User: An aspartate in a target loop, hydrogen-bonded by an antibody's CDR-H3, marks this site on an SRPBCC domain-containing protein from the Bacteroidota/Chlorobiota group.

The target sequence is: MTYSIKHLFHIDAPRQNVFNAIATIEGLSNWWTVQTEGSSGLGKHIQFDFGDYKGPKMKVVELVADEKIVWECVASDHGWLGHTFVFSLDENEGKTRVRFSHNGWQEQNDFYSSCCFSWGRYMESLRQYCQTGKGEAYGSEGYR

The starting antibody Fv is: VH: QVQLQESGPGLVKPSETLSLTCTVSGFLSIHFSVHWVRQAPGKGLEWLGVIYGYGNARYNTPFTSRLTISVDTSKNQFSLKLSSVTAADTAVYYCARQNDYALDHWGQGTLVTVSS VL: EIVLTQSPDFQSVTPKEKVTITCRASQSYDTPLHWYQQKPDQSPKLLIKHASTLESGIPSRFSGSGSGTDFTLTINSLEAEDAATYYCQQHDSGSLTFGQGTKLEIK

This is the structural model for those sequences.
């Protein structure tokens, strides 16, 4: 049995713009961490780093234009190895609705709770990036 | 100057609990994960489990019923408890830091002998 | 799950020779593979990370290569101090697995 972290939220921006924010290295570097490298195509790998700390390496395992992105973590110093990350997009009353999940958790412990909070902060960063052009990525001027 | 040091009793009686501590310096336990690895005399390396700085742990499957790994972030210390030990648990026990996905620093190891 | 099989288990070697050690994974994972050296009565020491990246402070005579299921550690011009046991290691969905080890002894 595994648990998931889930966030559902709305972004006042076209679905294609929201998809590009998640599906491109430039997009990811504006809302999650400025230290984003690699390639975001199906079967390709994206490396995320946070200052001097190595972050997760994600393999893109599902990619449906303007609708869905799934990552699998293939390297982690922090316990995410084998976890999956789903972004599902649709339209709801003129806005893009995002359903995010981070799956594969064995326990709902303090680490899980800490990641719930951090993901919420970065989902807001994604929303701000898509709506205003300025995100709150780690290492950026907007980082909180 | 990253250092890890294992400590604990060198002799444990069968059926009792083996209890070890890994004291670390040169890094904060909340920023790095630590693995426990053991090596029976004349044998290869056997991974026991990992703990991440926030207290989330994973164990090698054969040990899931007997092994507890924990961290005390205020003391920069990691702990291992292995219950119901037998002679097969006699080994040198190592703690090692994970960084850049590899085990980049290892403790010197501590021999634990399980004997009546 | 992943089984890492090293070859050879043991090799008697002469200084200045080229030595090749192999590590074969039972299936292909996209996770990193690493190599460690353990000298007698010492802790393991990281040599090579990510199949081919030499760890800081490791002599350039060591190199690694490979991908998928087949990985190789090479020692160009063996030194006497390289007599040790060598282990490959890879992660498997949150688990960590070592190869059985390759022991090199000086003739």
């Amino acid at each position: 049995m595994t648990y998931s972290i889930k966030h559902l939220f709305h972004i006042d921006a076209p679905r294609q713009n929201v998809f590009n924010a998640i599906a491109t290295i430039e997009g990811l570097s504006n809302w999650w961490t400025v230290q984003t490298e690699g390639s975001s195509g199906l079967g390709k790998h994206i490396q995320f780093d946070f200052g001097d700390y190595k972050g997760p390496k994600m393999k893109v395992v599902e990619l449906v234009a303007d609708e869905k992105i799934v990552w699998e973590c293939v390297a982690s110093d922090h316990g995410w190895l084998g976890h999956t990350f789903v972004f599902s997009l649709d339209e709801n009353e003129g806005k893009t609705r995002v359903r995010f999940s981070h799956n594969g958790w064995q326990e709902q412990n303090d680490f899980y709770s800490s990641c719930c909070f951090s993901w919420g902060r970065y989902m807001e960063s994604l929303r701000q990036y898509c709506q205003t052009g300025k995100g709150e990525a780690y290492g950026s001027e907007g980082y909180r | 100057q990253v250092q890890l040091q294992e400590s604990g009793p060198g002799l444990v009686k069968p059926s009792e609990t083996l209890s070890l501590t890994c004291t670390v310096s040169g890094f904060l336990s909340i920023h790095f994960s630590v693995h426990w690895v053991r090596q029976a005399p004349g044998k290869g390396l056997e991974w026991l489990g990992v703990i991440y700085g926030y207290g989330n742990a994973r164990y090698n499957t054969p040990f899931t019923s007997r092994l507890t790994i924990s961290v005390d972030t205020s003391k920069n210390q990691f702990s291992l408890k292995l219950s119901s030990v037998t002679a097969a648990d006699t080994a040198v026990y190592y703690c090692a830091r994970q960084n850049d996905y590899a085990l980049d620093h290892w403790g010197q190891g501590t021999l634990v002998t399980v004997s009546s | 799950e992943i089984v890492l099989t090293q070859s050879p288990d043991f090799q008697s070697v002469t200084p200045k020779e080229k030595v090749t050690i192999t590590c074969r994974a039972s299936q292909s994972y996209d996770t990193p593979l690493h190599w460690y050296q353990q000298k007698p009565d010492q802790s393991p020491k990281l040599l090579i990370k990510h199949a081919s990246t030499l760890e800081s402070g490791i002599p350039s005579r060591f190199s690694g290569s490979g991908s998928g299921t087949d990985f190789t550690l090479t020692i160009n011009s063996l030194e006497a101090e390289d007599a040790a046991t060598y282990y490959c290691q890879q992660h498997d969905s949150g688990s960590l697995t070592f190869g059985q080890g390759t022991k090199l002894e000086i003739k």

How should I read the comparisons?

Expert: Every structure and binding outcome here is computed, and none is measured. HC and LC mark the binder's heavy and light chains, numbered sequentially rather than by an antibody scheme; that aspartate is target D77. Each candidate is built on, and compared with, the incumbent, the best design so far.

User: HC N56 in CDR-H2 grazes target E107, N109 and F111. HC Y101 in CDR-H3 lies against target K54 and A75 through D77, hydrogen-bonding to Q47, G55 and D77. Should HC N56→R with HC Y101→V be avoided?

Expert: Yes, predicted binding drops sharply, and no reliable pose emerges. Valine lacks tyrosine's ring and hydroxyl, a likely cost, though the arginine may also contribute.

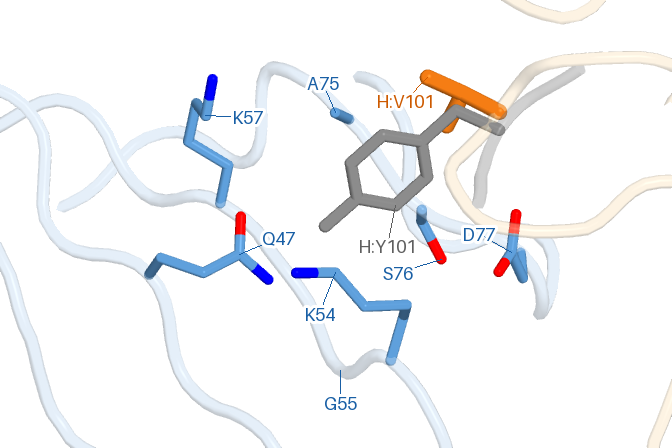
HC Y101→V, old side chain gray and new orange, with target Q47, K54, G55 and D77 among the blue residues. In every panel, a dashed line is a polar contact in that particular model; the text follows the consensus of the predictions, so the two can differ.

User: HC Q98 in CDR-H3 hydrogen-bonds to target D77 and the S76 backbone, while LC T31 in CDR-L1 touches target V74. Quick check on HC Q98→R with LC T31→F: gain, loss, or wash?

Expert: A large predicted loss, with the new contacts uncertain. Arginine complements aspartate's charge but may be too long to reproduce glutamine's hydrogen bonds. The bulky phenylalanine could also be responsible.

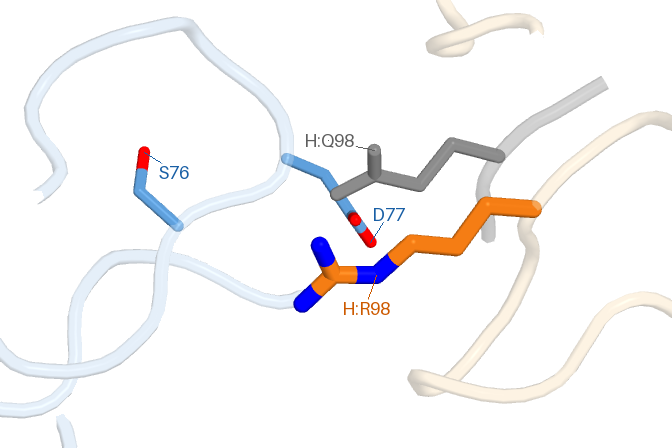
HC Q98→R beside target S76 and D77.

User: HC S33 in CDR-H1 just brushes target D77. Categorise HC S33→D: affinity-enhancing, affinity-reducing, or affinity-neutral.

Expert: Strongly affinity-reducing in the prediction, with no dependable pose. Placing a carboxylate beside target D77 probably causes charge repulsion.

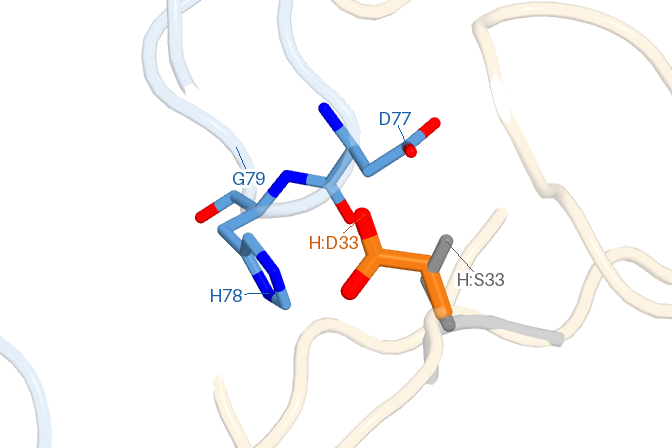
HC S33→D laid onto the incumbent's pose, near target D77, H78 and G79.

User: In CDR-H2, HC Y54 rests on target F111 and HC R58 skims target L81. Does HC Y54→M with HC R58→Y make the binder stickier?

Expert: Yes, it is predicted to be stickier, and both substitutions enter the incumbent. Methionine keeps the target F111 contact, while the new tyrosine hydrogen-bonds to the target G79 backbone and leans against Q106. Those additions plausibly explain the gain, though neither substitution is tested alone.

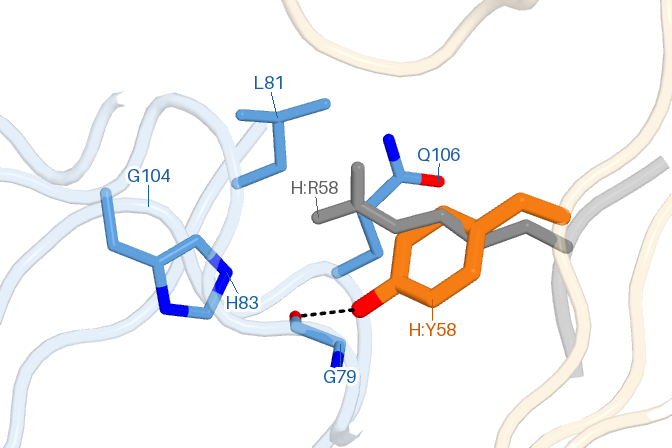
HC R58→Y among target G79, L81 and Q106.

User: HC N56 now contacts target F111, and LC T31 still meets target V74. Tell me whether HC N56→S with LC T31→I binds better or worse than the incumbent.

Expert: Far worse, as modelled, and the binder cannot be placed reliably. Serine may fall short of target F111, or isoleucine may crowd V74.

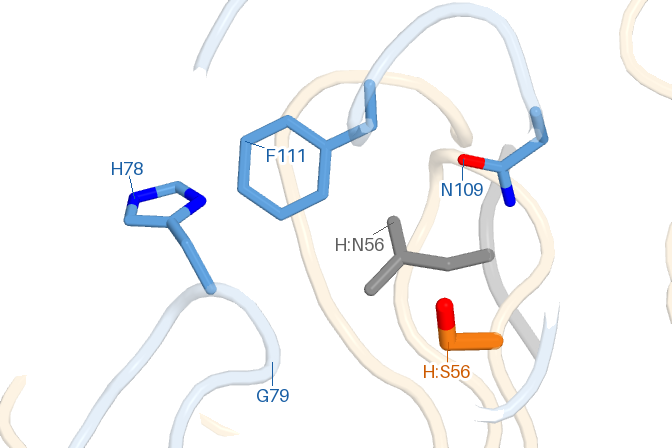
HC N56→S near target H78, G79, N109 and F111.

User: HC H31 in CDR-H1 sits against target Y53, and HC N99 in CDR-H3 scarcely reaches target D77. Should HC H31→F with HC N99→Y be avoided?

Expert: Yes, computed binding falls steeply, leaving no trustworthy pose. Losing histidine's polar ring could matter, as could adding bulk beside target D77.

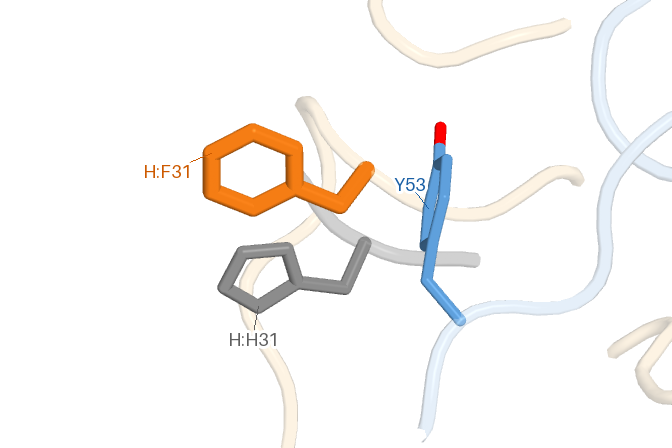
HC H31→F beside target Y53.

User: HC I30 in CDR-H1 has no lasting target contact, and HC M54 touches target F111. Is HC I30→P with HC M54→Y a gain, loss, or wash?

Expert: A predicted gain, making this candidate the incumbent. The restored tyrosine contacts target F111, and proline only grazes target H78. The contacts hardly explain the improvement; proline might steady its loop, or the aromatic pairing might help.

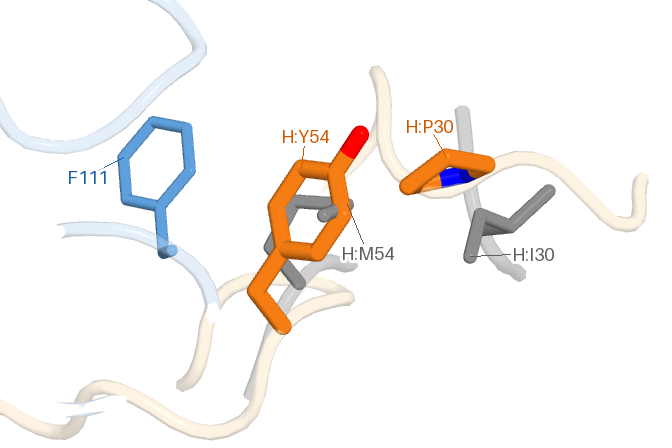
HC M54→Y and HC I30→P, with target F111.

User: HC Q98 retains its hydrogen bonds to target S76 and D77, and LC D92 in CDR-L3 brushes target L81. How would you categorise HC Q98→K with LC D92→I?

Expert: As strongly affinity-reducing by prediction, without a credible pose. Both candidates with a long, positive side chain at HC 98 lose, suggesting that glutamine's geometry matters more than charge, but each carries another substitution.

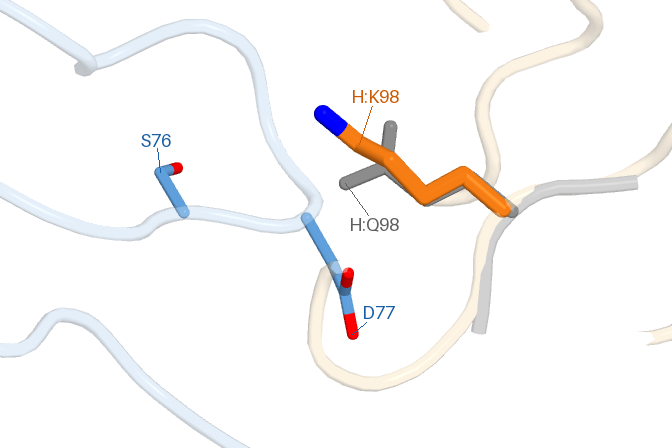
HC Q98→K laid onto the incumbent's pose, beside target S76 and D77.

User: HC Y52 in CDR-H2 lies along target D77, H78 and G79. Does HC Y52→R make the binder stickier?

Expert: No, it is expected to be much less sticky, and its placement is unresolved. Tyrosine's flat ring probably supports this loop in a way flexible arginine cannot.

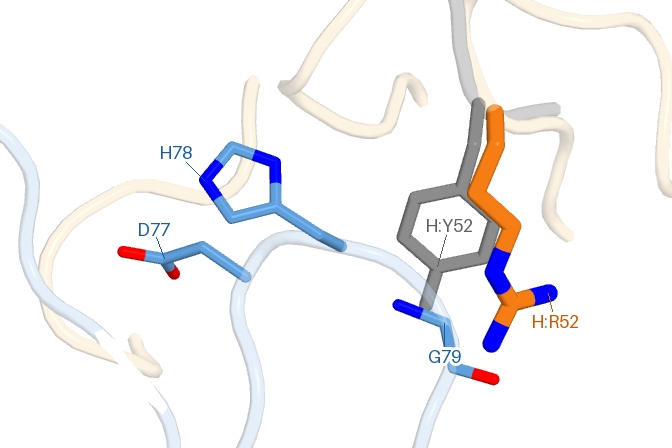
HC Y52→R beside target D77, H78 and G79.

User: HC H31 still contacts target Y53. Tell me whether HC H31→Y leaves binding better or worse.

Expert: Worse, according to the prediction. The tyrosine settles against target H78 instead of Y53. Together with the phenylalanine candidate, this suggests that the smaller histidine ring fits better here.

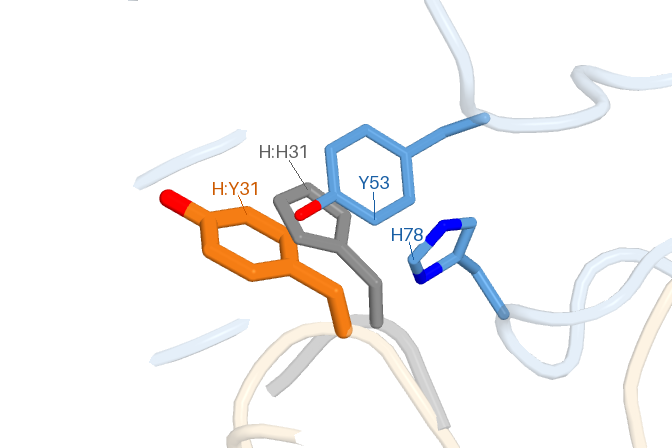
HC H31→Y with target Y53 and H78.

User: HC Y52 covers target D77 through G79, and LC T31 touches target V74. Should HC Y52→P with LC T31→V be avoided?

Expert: Yes, modelled binding drops heavily, and no convincing pose appears. Proline removes the aromatic surface and may distort CDR-H2. Valine matches threonine's size but lacks its hydroxyl, which might also count.

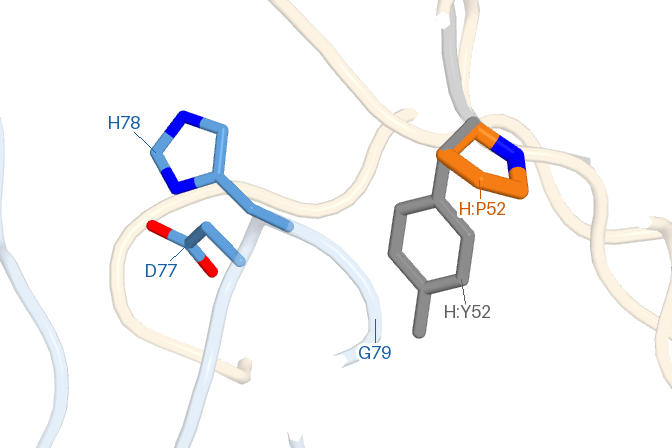
HC Y52→P laid onto the incumbent's pose, near target D77, H78 and G79.

User: LC H91 in CDR-L3 presses against target L81. Quick check on LC H91→S: gain, loss, or wash?

Expert: A computed gain, so serine joins the incumbent. It only skims target L81. Elsewhere, LC D30 gains a hydrogen bond to target H45, while HC Y58 loses its bond to the target G79 backbone. The smaller side chain may let the light chain settle more comfortably.

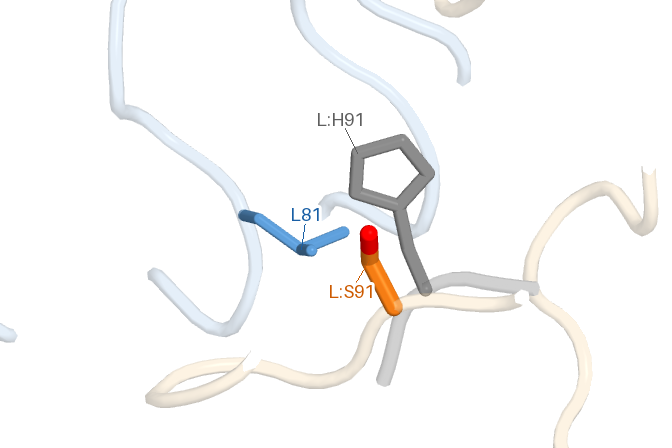
LC H91→S beside target L81.

User: LC T31 meets target V74, and LC S93 in CDR-L3 lightly touches target L81 and G82. Categorise the effect on affinity of LC T31→M with LC S93→W.

Expert: The pair is predicted to be strongly affinity-reducing. Methionine contacts target V74 and L81, and tryptophan contacts target E72, L81 and G82. However, HC F32 leaves target Y53, and LC D30 loses its hydrogen bond to target H45. The added bulk may shift the whole binder, trading away more useful contacts.

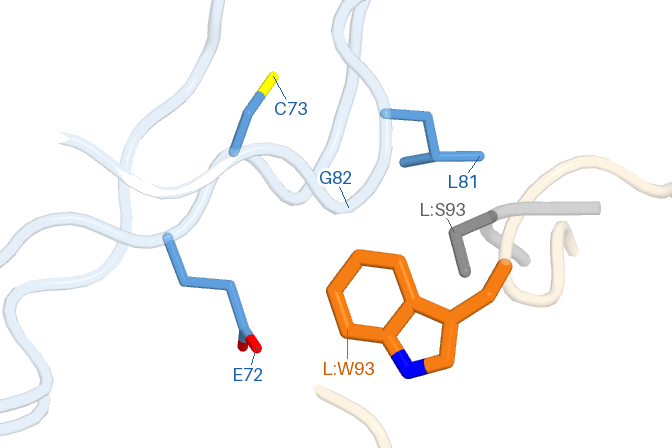
LC S93→W among target E72, L81 and G82.

User: HC Y54 rests on target F111, while LC D30 in CDR-L1 hydrogen-bonds to target H45 and forms a salt bridge with K59. Does HC Y54→H with LC D30→N make the binder stickier?

Expert: No, far less sticky in the prediction. Histidine still touches target F111, but asparagine merely rests against target K59, without the salt bridge or H45 bond. HC N56 gains a hydrogen bond to target N109, while HC D100 loses its salt bridge with target K54. Lost charge pairing is a likely cause, though the histidine may share responsibility.

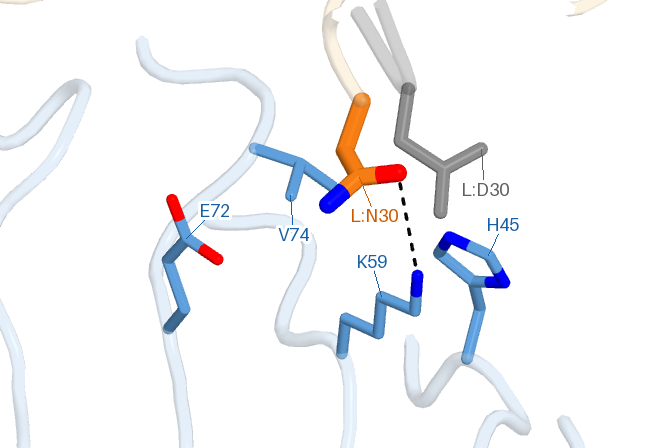
LC D30→N near target H45 and K59.

User: Which design comes out best overall?

Expert: The incumbent carrying HC I30→P, HC R58→Y and LC H91→S, which is predicted to bind far better than the start and has a confidently modelled interface.

Its sequence is: VH: QVQLQESGPGLVKPSETLSLTCTVSGFLSPHFSVHWVRQAPGKGLEWLGVIYGYGNAYYNTPFTSRLTISVDTSKNQFSLKLSSVTAADTAVYYCARQNDYALDHWGQGTLVTVSS VL: EIVLTQSPDFQSVTPKEKVTITCRASQSYDTPLHWYQQKPDQSPKLLIKHASTLESGIPSRFSGSGSGTDFTLTINSLEAEDAATYYCQQSDSGSLTFGQGTKLEIK

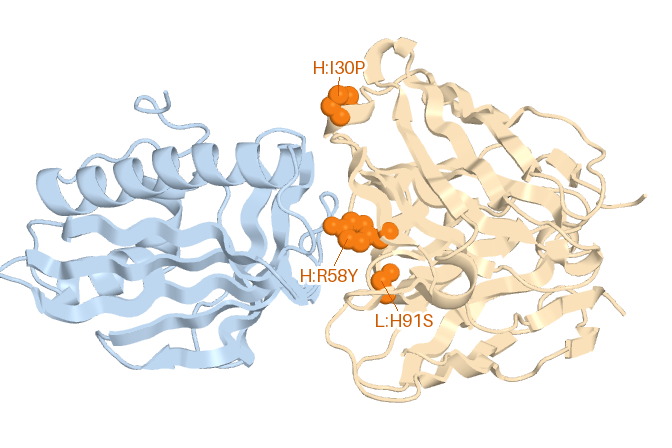
The whole final complex, target pale blue and binder pale orange, with side chains that differ from the start as orange spheres.

User: What does this target want from a binder?

Expert: The predictions favor a close fit around the target D77 loop: neutral, hydrogen-bonding glutamine at HC 98 and tyrosines at HC 52 and HC 101. Aspartates at HC 100 and LC 30 pair with target K54 and K59, respectively. Rings line the edges, with HC H31 and HC F32 on target Y53, HC Y54 on target F111, and HC Y58 on target Q106. Small serine is favored at LC 91, while proline at HC 30 and tyrosine at HC 58 have support only from paired substitutions.

The predictions argue against an acid at HC 33, larger rings at HC 31, and removing the ring at HC 52. More tentatively, because those candidates change two positions together, they disfavor positive charge at HC 98, shrinking HC Y101, neutralising LC D30, hydrophobic replacements for LC T31, and bulk at LC 93.